Engineer: The target is a heme-binding protein from Pseudomonadota: MSSHNDPVLDAPLPYGPTLLLEDAKRMMQAAERYAQNMKWPVSIVIADASGGILMAQKLDNTQHSSMEIATGKARTAVNFRRPTRMFQDGIRAGGEGLRFLAVPGVTPLEGGFPVVRNGQVVGGIGVSGVLSSQDAEVAQAGMAALT

The starting binder is a nanobody: EVQLVESGGGLVQPGGSLRLSCAASGRFFSLRDMAWYRQAPGKGRELVAGITDGGRTYYADSVKGRFTISRDNAKNTLYLQMNSLRPEDTAVYYCVANYGYGYLGFLLKEEFFDYWGQGTLVTVSS

Here is the predicted structure of the unmutated complex.
């Protein structure tokens, strides 16, 4: 019997005022500390609302592919306004989801998230260097610093 | 690893009240959208109420005005206050949480909830 009060989140979240460097520093510090505590060598990239890089760090002993992948995850999350895991899951499911392999600019690996403030996408964070689920935890630690 | 444990279900007379609680373990509770789903015998699961990480709430028409969803991020706990209960509210109630952080309006849809509790039975019977 839901007719006029169905969930109102059918529309994509709008972009909002971009993340500032001072916020990115707080996020980076939290993500870095989490990764260090877990002993996970990762690259961490924080992007503004346009997909431009605000901060990037490669922790010591991190595999060389990680910075490019983390950058891709952050940009994918901002540009598509969704966690990068959605693309990973879509490809794994097959069928129409395989189309994500052909979409330009998609890094379809878990570990990238849009940064949301006041219901608006204000930036992105991407992490790479260990298992994708572990990358995601580091990213989430960064996001939690803003909340 | 998120684990969700519901409590507070039971037998209640029509018109009565119950308060369900859901204790969450694991990290990053504050980033998650959460909801209550229910499943009556022989029926599919349906959304009862949802609450975003920012506190915005949503209610199914059948419970609007009678049920109140809330969360306490300091205690990692989700609540459902159920008032004016009716026999048709009889169901197993499930606490659910998503992976975290908002994207399109799918966040409150069943397929986007990654973590499900075991359920707590609510029976409304005279």
């Amino acid at each position: 019997m839901s007719s006029h009060n169905d969930p109102v989140l059918d529309a994509p979240l709008p972009y909002g005022p971009t993340l500032l460097l001072e916020d990115a520093k707080r996020m980076m510090q939290a993500a870095e500390r989490y990764a260090q505590n877990m002993k996970w060598p990762v690259s961490i990239v924080i992007a503004d609302a346009s997909g431009g890089i605000l901060m990037a760090q490669k922790l010591d002993n991190t595999q060389h592919s990680s910075m490019e992948i983390a950058t891709g995850k952050a940009r994918t999350a901002v540009n598509f306004r969704r966690p990068t895991r959605m693309f990973q899951d879509g490809i794994r499911a097959g069928g129409e989801g395989l189309r994500f392999l052909a979409v330009p600019g998609v890094t379809p690996l878990e570990g990238g998230f849009p940064v949301v403030r006041n219901g608006q996408v204000v930036g992105g964070i991407g992490v790479s260097g260990v298992l994708s689920s572990q990358d995601a935890e580091v990213a989430q630690a960064g996001m939690a610093a803003l909340t | 690893e998120v684990q969700l444990v519901e409590s507070g279900g039971g037998l209640v007379q029509p018109g009565g009240s119950l308060r369900l609680s859901c204790a969450a373990s694991g990290r990053f509770f504050s980033l998650r959208d959460m909801a209550w789903y229910r499943q009556a015998p022989g029926k599919g699961r349906e959304l009862v109420a949802g609450i975003t990480d920012g506190g915005r709430t949503y209610y199914a028409d059948s419970v609007k005005g009678r049920f109140t969803i809330s969360r306490d991020n300091a205690k990692n706990t989700l609540y459902l206050q159920m008032n004016s209960l009716r026999p048709e509210d009889t169901a197993v109630y499930y606490c659910v949480a998503n992976y975290g952080y908002g994207y399109l309006g799918f966040l409150l849809k069943e397929e986007f909830f990654d973590y499900w509790g075991q359920g707590t039975l609510v029976t409304v019977s005279s």

How does it sit?

Analyst: The structures and binding effects here are all inferred by computation, not observed. Numbering runs sequentially along each chain, without an antibody scheme. In the binder's CDR1, Arg27 hydrogen-bonds to target Tyr34, while Phe28 and Leu31 lie against the target helix around Gln140. In CDR3, Tyr99 hydrogen-bonds to target Glu110, and Asp114 forms a salt bridge with target Arg85. Binder Tyr58, Gly105 and Leu108 meet Leu9 in the target's N-terminal loop. This design is our incumbent.

Engineer: What does p.Phe28Gln + p.Arg56Ile + p.Tyr101Val do to the binder?

Analyst: It is computed to be strongly unfavorable, with no reliable pose. Binder Arg56 and Tyr101 only graze the target in the incumbent, whereas Phe28 nestles among target Tyr34, Glu137, Gln140 and Ala141. Trading that ring for a polar amide is a plausible cause, though not isolated.

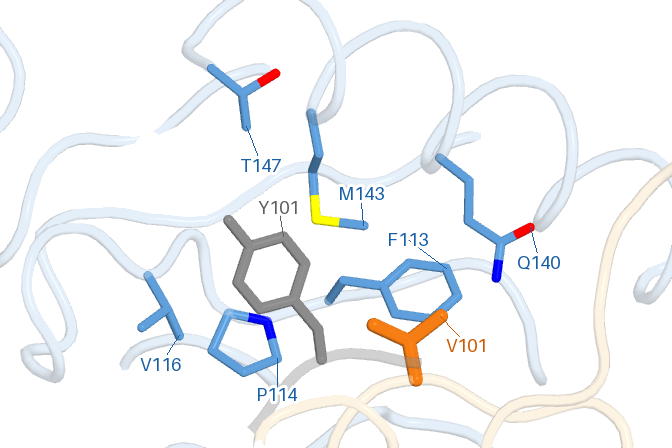
The p.Tyr101Val site near target Phe113, Pro114 and Val116, with the old side chain gray, the new one orange and target residues blue. Each close-up shows one of several predicted models, with close polar atoms joined by dashes; the text counts only contacts that most of the models share.

Engineer: And p.Leu31Asn + p.Tyr99Leu + p.Gly105Leu?

Analyst: This mutant is computed to be very unfavorable and cannot be placed confidently. Asparagine probably suits target Met143 and Ala144 less than leucine does. Binder Leu99 lacks the hydroxyl that reaches target Glu110, and Leu105 adds bulk where the backbone pairs with target Leu9.

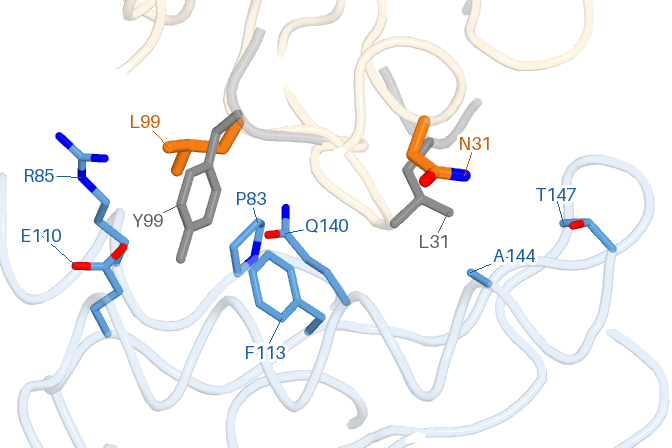
The p.Tyr99Leu and p.Leu31Asn sites, with target Glu110, Phe113 and Gln140.

Engineer: How about p.Asp53Ser + p.Tyr99Phe + p.Tyr103Asn?

Analyst: That is computed to be favorable and becomes the incumbent. The pose shifts: binder Phe99 gives up the bond to target Glu110 but lies against target Phe113, Ala136, Glu137 and Gln140. Binder Gly100 gains a backbone hydrogen bond to target Gln140, and binder Leu104 reaches target Pro83 and Pro114. Binder position 103 leaves target Arg82, and 53 has no lasting contact either way. The new packing may explain the gain, but no single substitution earns the credit.

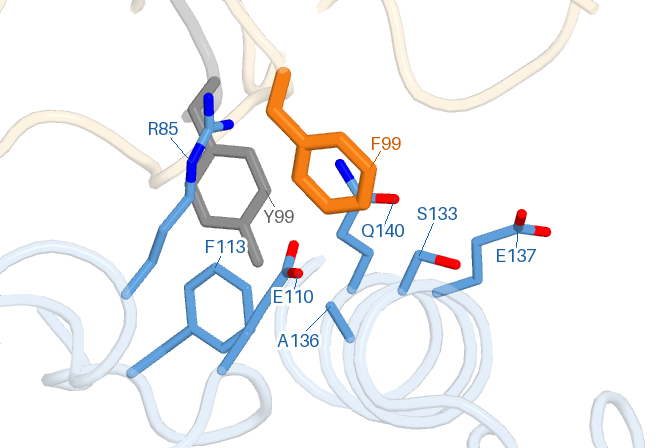
The p.Tyr99Phe site, with target Glu110, Phe113, Ala136 and Gln140.

Engineer: What about p.Tyr58Leu + p.Tyr101Asp + p.Leu104Ile?

Analyst: The combination is computed to be strongly unfavorable. In the incumbent, binder Tyr101 rests on target Pro83 and Phe113 and hydrogen-bonds to target Arg85; aspartate keeps only the proline contact. The binder moves and its Ile104 has no steady partner, although its Leu58 still meets target Pro7. Lost hydrophobic contact in CDR3 may be the cost.

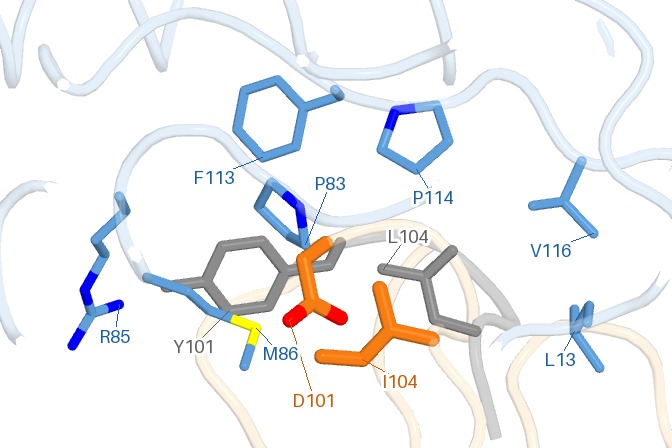
The p.Tyr101Asp and p.Leu104Ile sites, with target Pro83, Arg85, Phe113 and Pro114.

Engineer: And p.Phe106Tyr + p.Leu108Tyr?

Analyst: The pair is computed to be unfavorable by a wide margin. Binder position 106 moves from target Asp10 to Met86, and the previously unengaged 108 reaches target Pro7. But the binder shifts, losing its Phe99 packing and Gly100 bond at target Gln140, along with its Leu104 contact with target Pro83. Those losses probably outweigh the additions.

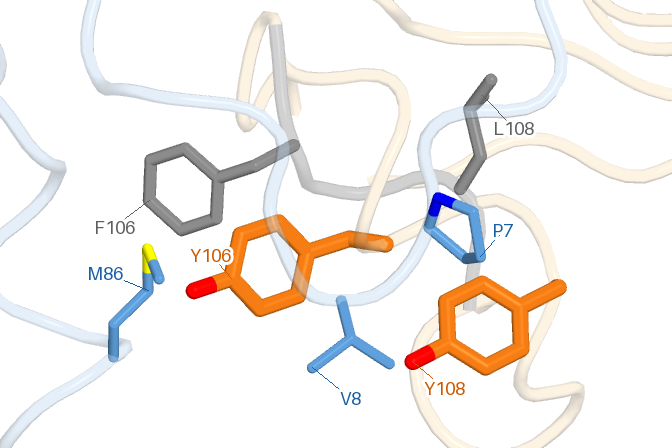
The p.Phe106Tyr and p.Leu108Tyr sites near target Pro7 and Met86, with the old binder laid onto the new pose.

Engineer: What happens with p.Leu104Asn + p.Gly105Ala + p.Asp114Glu?

Analyst: It is computed to be about neutral, so the incumbent stays. Binder Glu114 preserves the salt bridge with target Arg85. Binder Asn104 only skims target Pro83 and Pro114, and binder Ala105 brushes target Leu9 and Leu13. Leucine at 104 thus seems dispensable, at least in this combination.

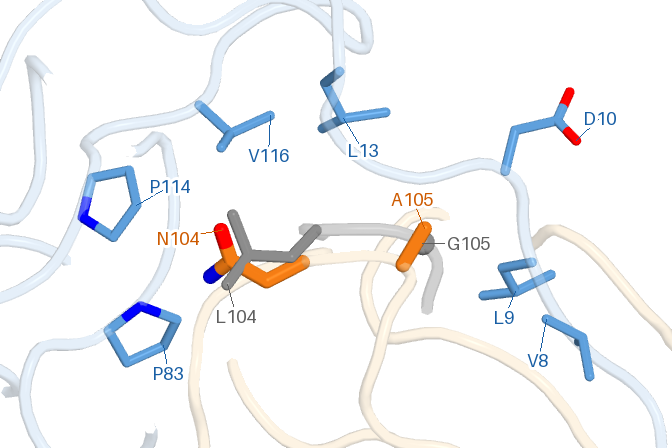
The p.Leu104Asn and p.Gly105Ala sites, with target Leu9, Leu13, Pro83 and Pro114.

Engineer: How does p.Leu31Thr + p.Leu108Met + p.Asp114Tyr fare?

Analyst: It is computed to be highly unfavorable, leaving the pose uncertain. Tyrosine removes the charge that pairs with target Arg85, and threonine offers less nonpolar surface to target Met143 and Ala144. Either seems a likelier cause than the change at binder Leu108, which has no stable contact in the incumbent.

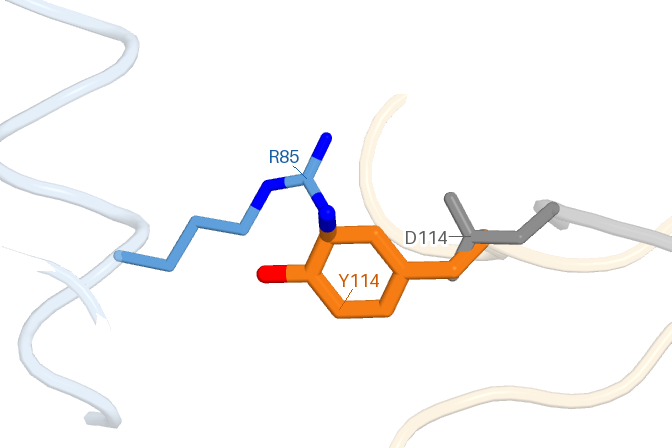
The p.Asp114Tyr site, with target Arg85.

Engineer: And p.Arg56Ser + p.Phe106Tyr?

Analyst: Computed to be essentially neutral, this pair is not kept. Binder position 56 is unengaged before and after, while 106 again trades target Asp10 for Met86. Binder Tyr106 therefore looks tolerable, which casts suspicion on p.Leu108Tyr, alone or in combination, in the earlier double tyrosine mutant.

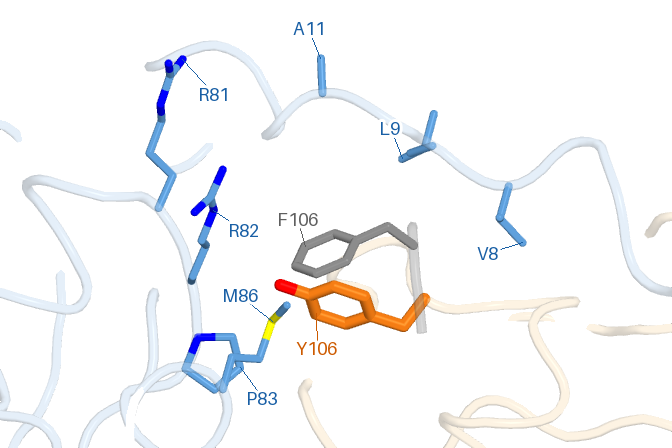
The p.Phe106Tyr site, with target Leu9, Pro83 and Met86.

Engineer: What about p.Phe99Asp + p.Asn103Leu + p.Gly105Ile?

Analyst: That set is computed to be strongly unfavorable, and no dependable pose emerges. Binder positions 103 and 105 contribute little contact in the incumbent. Aspartate at 99, however, replaces a ring with a negative charge beside target Phe113, Ala136 and Glu137, probably a poor match for a partly nonpolar, partly acidic site.

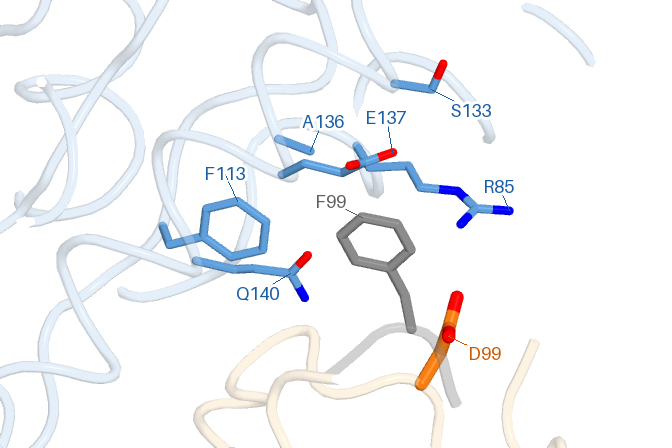
The p.Phe99Asp site, with target Phe113, Ala136 and Glu137.

Engineer: And p.Tyr58Leu + p.Tyr101Ile + p.Lys109His?

Analyst: The mutant is computed to be very unfavorable, with its placement unresolved. Binder Ile101 can reproduce neither the aromatic contact with target Phe113 nor the side-chain hydrogen bond to target Arg85. Binder Lys109 has no steady contact to lose. However, p.Tyr58Leu, beside target Pro7, also accompanies the earlier aspartate at 101, so it may share the blame.

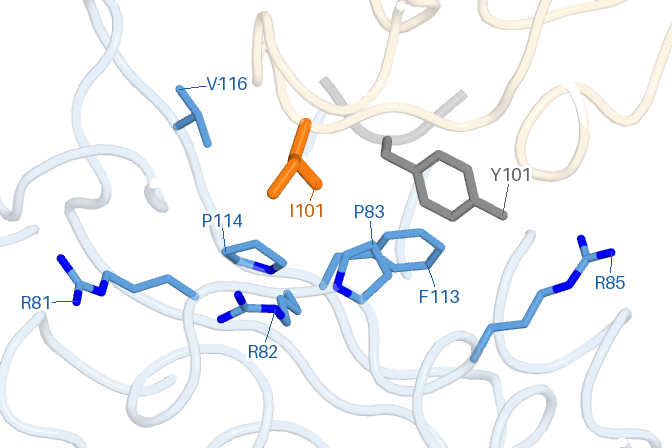
The p.Tyr101Ile site, with target Pro83, Arg85 and Phe113.

Engineer: What comes of p.Phe28Leu + p.Asn103Phe + p.Phe112Tyr?

Analyst: Together they are computed to be strongly unfavorable, without a trustworthy pose. Leucine may fill the space between target Tyr34 and Ala141 less well than a ring. The binder also gains bulk at its lightly engaged position 103 and a hydroxyl where its Phe112 meets target Met86, so the cause stays open.

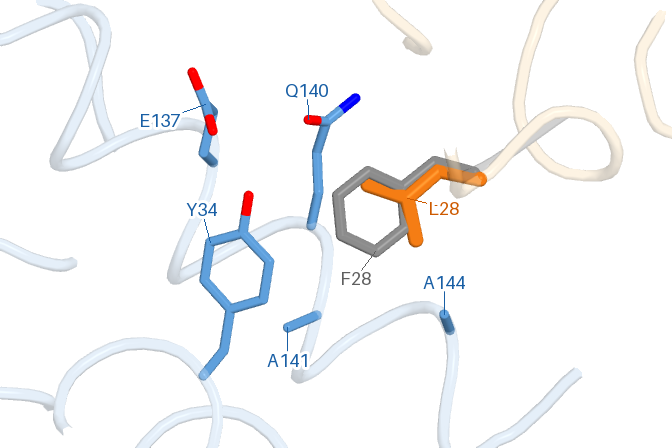
The p.Phe28Leu site near target Tyr34, Gln140 and Ala141, with the mutant laid onto the earlier design's pose.

Engineer: How about p.Leu104Ile + p.Gly105Arg + p.Phe106Tyr?

Analyst: This is computed to be highly unfavorable. Binder Arg105 gains a hydrogen bond to the backbone of target Asp10, and binder Tyr101 and Tyr106 meet target Met86. But as the pose shifts, binder Ile104 leaves target Pro83 and Pro114 for Leu9, binder Tyr58 leaves target Pro7, and binder Phe99 loses packing against target Ala136 and Gln140. The loop contacts apparently fail to compensate.

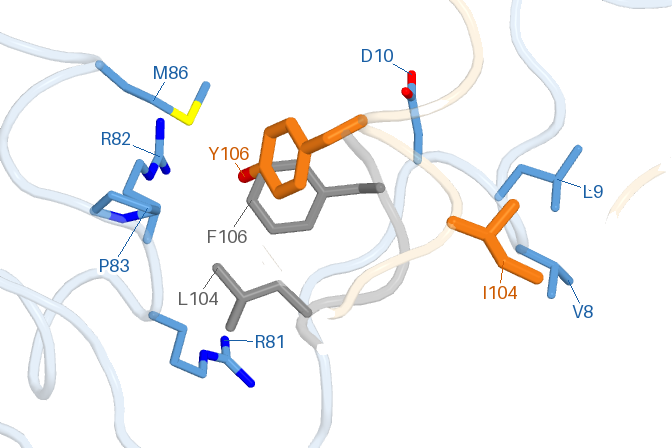
The p.Phe106Tyr and p.Leu104Ile sites, with target Leu9, Asp10, Pro83 and Met86.

Engineer: And p.Ser30Gln + p.Lys109Arg?

Analyst: The pair is computed to be favorable, and both substitutions carry forward. Binder Gln30 hydrogen-bonds to target Thr147, which the shorter serine scarcely reaches. Binder Arg109 forms a salt bridge with target Asp6 and leans on target Leu9, where lysine has no lasting partner. Either addition, or both, could account for the gain.

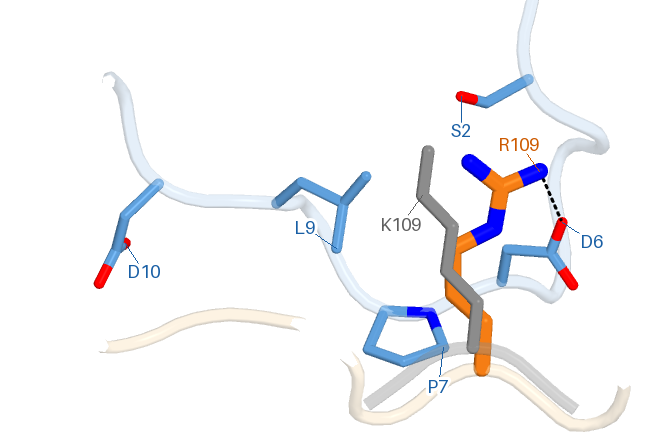
The p.Lys109Arg site, with target Asp6, Leu9 and Asp10.

Engineer: What does p.Leu31Tyr + p.Phe99Leu do?

Analyst: It is computed to be very unfavorable, and the binder cannot be positioned reliably. Tyrosine may crowd the target helix at Gln140, Met143 and Ala144, while leucine removes the ring beside target Phe113. Their effects cannot be separated here.

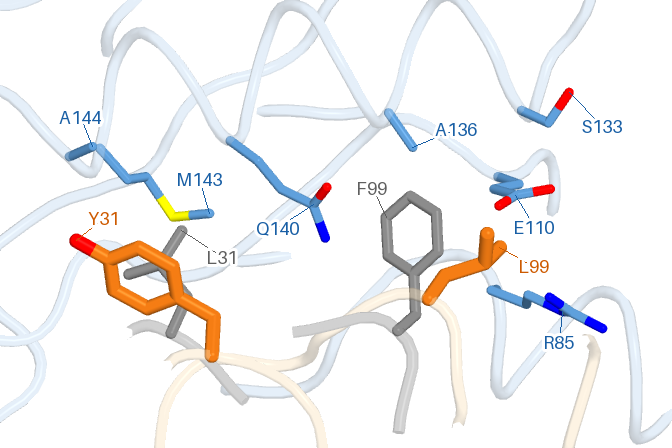
The p.Phe99Leu and p.Leu31Tyr sites, with target Ala136, Gln140 and Met143.

Engineer: And p.Arg56Ser + p.Asn98Asp + p.Phe99Tyr?

Analyst: This mutant is computed to be favorable and takes over as incumbent. Binder Tyr99 regains its hydrogen bond to target Glu110 while keeping contact with target Phe113 and Ala136. Binder position 56 loses the salt bridge it has by now formed with target Asp10, but binder Arg109 takes up that partner. Binder Phe28 exchanges target Ala144 for Glu137, and binder Gln30 loses its bond to target Thr147. The restored hydroxyl may help, though it is not isolated, and contacts suggest no role for binder Asp98.

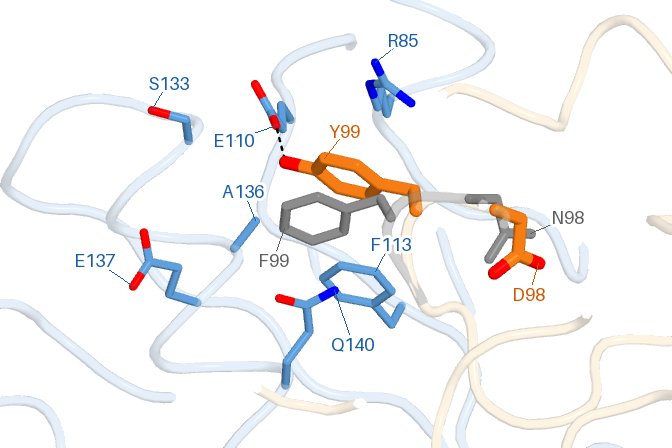
The p.Phe99Tyr and p.Asn98Asp sites, with target Arg85, Glu110 and Phe113.

Engineer: What about p.Tyr99Glu + p.Tyr101Ile + p.Asn103Leu?

Analyst: That is computed to be strongly unfavorable, with no convincing pose. Both binder rings against target Phe113 disappear, along with their hydroxyls, and binder Glu99 would bring a like charge toward target Glu110. These seem weightier than altering the faint contacts of binder Asn103.

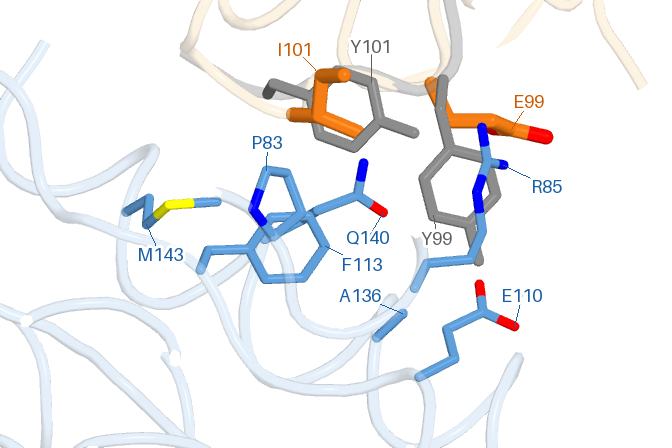
The p.Tyr99Glu and p.Tyr101Ile sites, with target Arg85, Glu110 and Phe113.

Engineer: How does p.Asn103Val + p.Arg109Lys + p.Glu110Asp fare?

Analyst: It is computed to be unfavorable by a large margin. Binder Lys109 keeps the bridge to target Asp10, binder Asp110 loses a marginal contact with target Asp6, and binder Val103 grazes target Pro83 instead of Leu13 and Val116. These local changes explain little. The cost may be indirect: binder Tyr99, Gly100 and Leu104 lose contacts with target Ala136, Gln140 and Pro83, respectively.

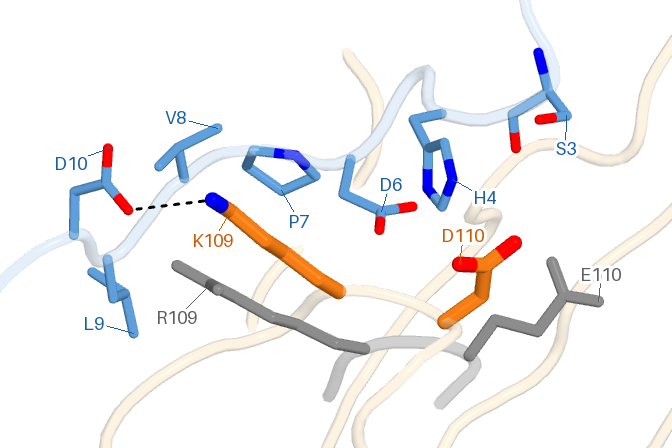
The p.Arg109Lys and p.Glu110Asp sites, with target Asp6 and Asp10.

Engineer: And p.Leu108Gln + p.Phe112Trp + p.Asp114Thr?

Analyst: The set is computed to be highly unfavorable. Binder Trp112 extends beyond target Met86 to Pro83 and Arg85. Binder Thr114 only hydrogen-bonds to that arginine, whose salt bridge passes to binder Asp98. Yet the pose shifts: binder Tyr58 and position 108 leave target Pro7, and binder Tyr99 leaves target Ala136. The added contacts seem not to repay that displacement.

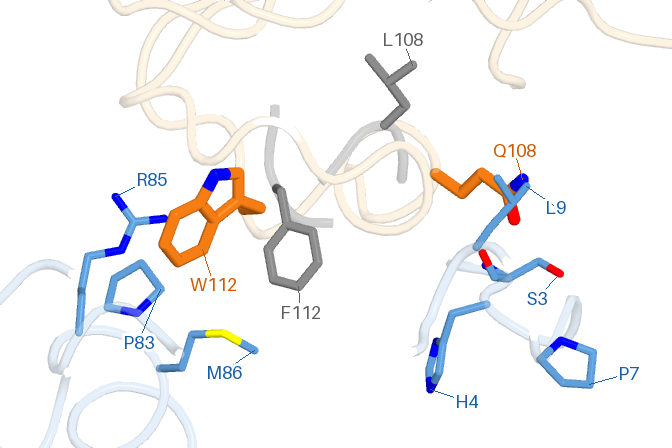
The p.Phe112Trp and p.Leu108Gln sites, with target Pro7, Leu9, Arg85 and Met86.

Engineer: Which design comes out best overall?

Analyst: The incumbent, carrying p.Ser30Gln + p.Asp53Ser + p.Arg56Ser + p.Asn98Asp + p.Tyr103Asn + p.Lys109Arg, with position 99 back at tyrosine. It is computed to be far more favorable than the start, and its interface is confidently predicted.

Its sequence is: EVQLVESGGGLVQPGGSLRLSCAASGRFFQLRDMAWYRQAPGKGRELVAGITSGGSTYYADSVKGRFTISRDNAKNTLYLQMNSLRPEDTAVYYCVADYGYGNLGFLLREEFFDYWGQGTLVTVSS

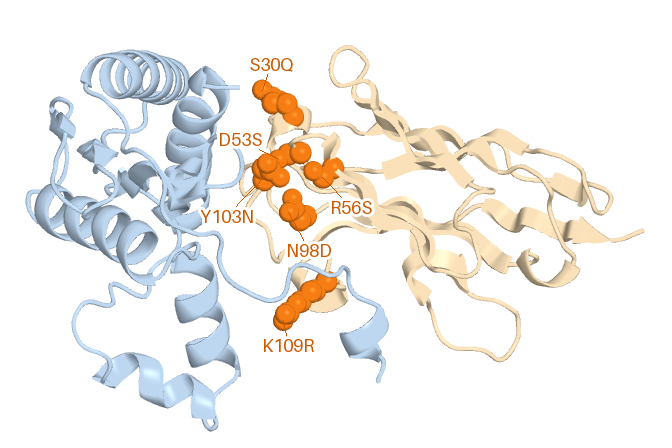
The whole final complex, with the target pale blue, the binder pale orange and side chains that differ from the start as orange spheres.

Engineer: So what does this target want from a binder?

Analyst: The predictions favor aromatic rings at binder positions 99 and 101, against target Phe113. Phenylalanine or tyrosine serves at 99, with tyrosine also reaching target Glu110, while binder Tyr101 bonds to target Arg85. They favor binder Phe28 and Leu31 along the target's Gln140 helix, and backbone hydrogen bonds from binder 99 and 100 to that glutamine.

Around this core, they favor an acid at binder 114 for target Arg85, arginine at binder 109 for target Asp6 or Asp10, and nonpolar cover for target Pro7 and Met86. Because substitutions come in groups, these preferences remain inferences. The predictions argue against acidic or aliphatic replacements for the central rings, against disturbing the CDR1 hydrophobic pair, and against peripheral bulk that gains loop contacts while displacing the core.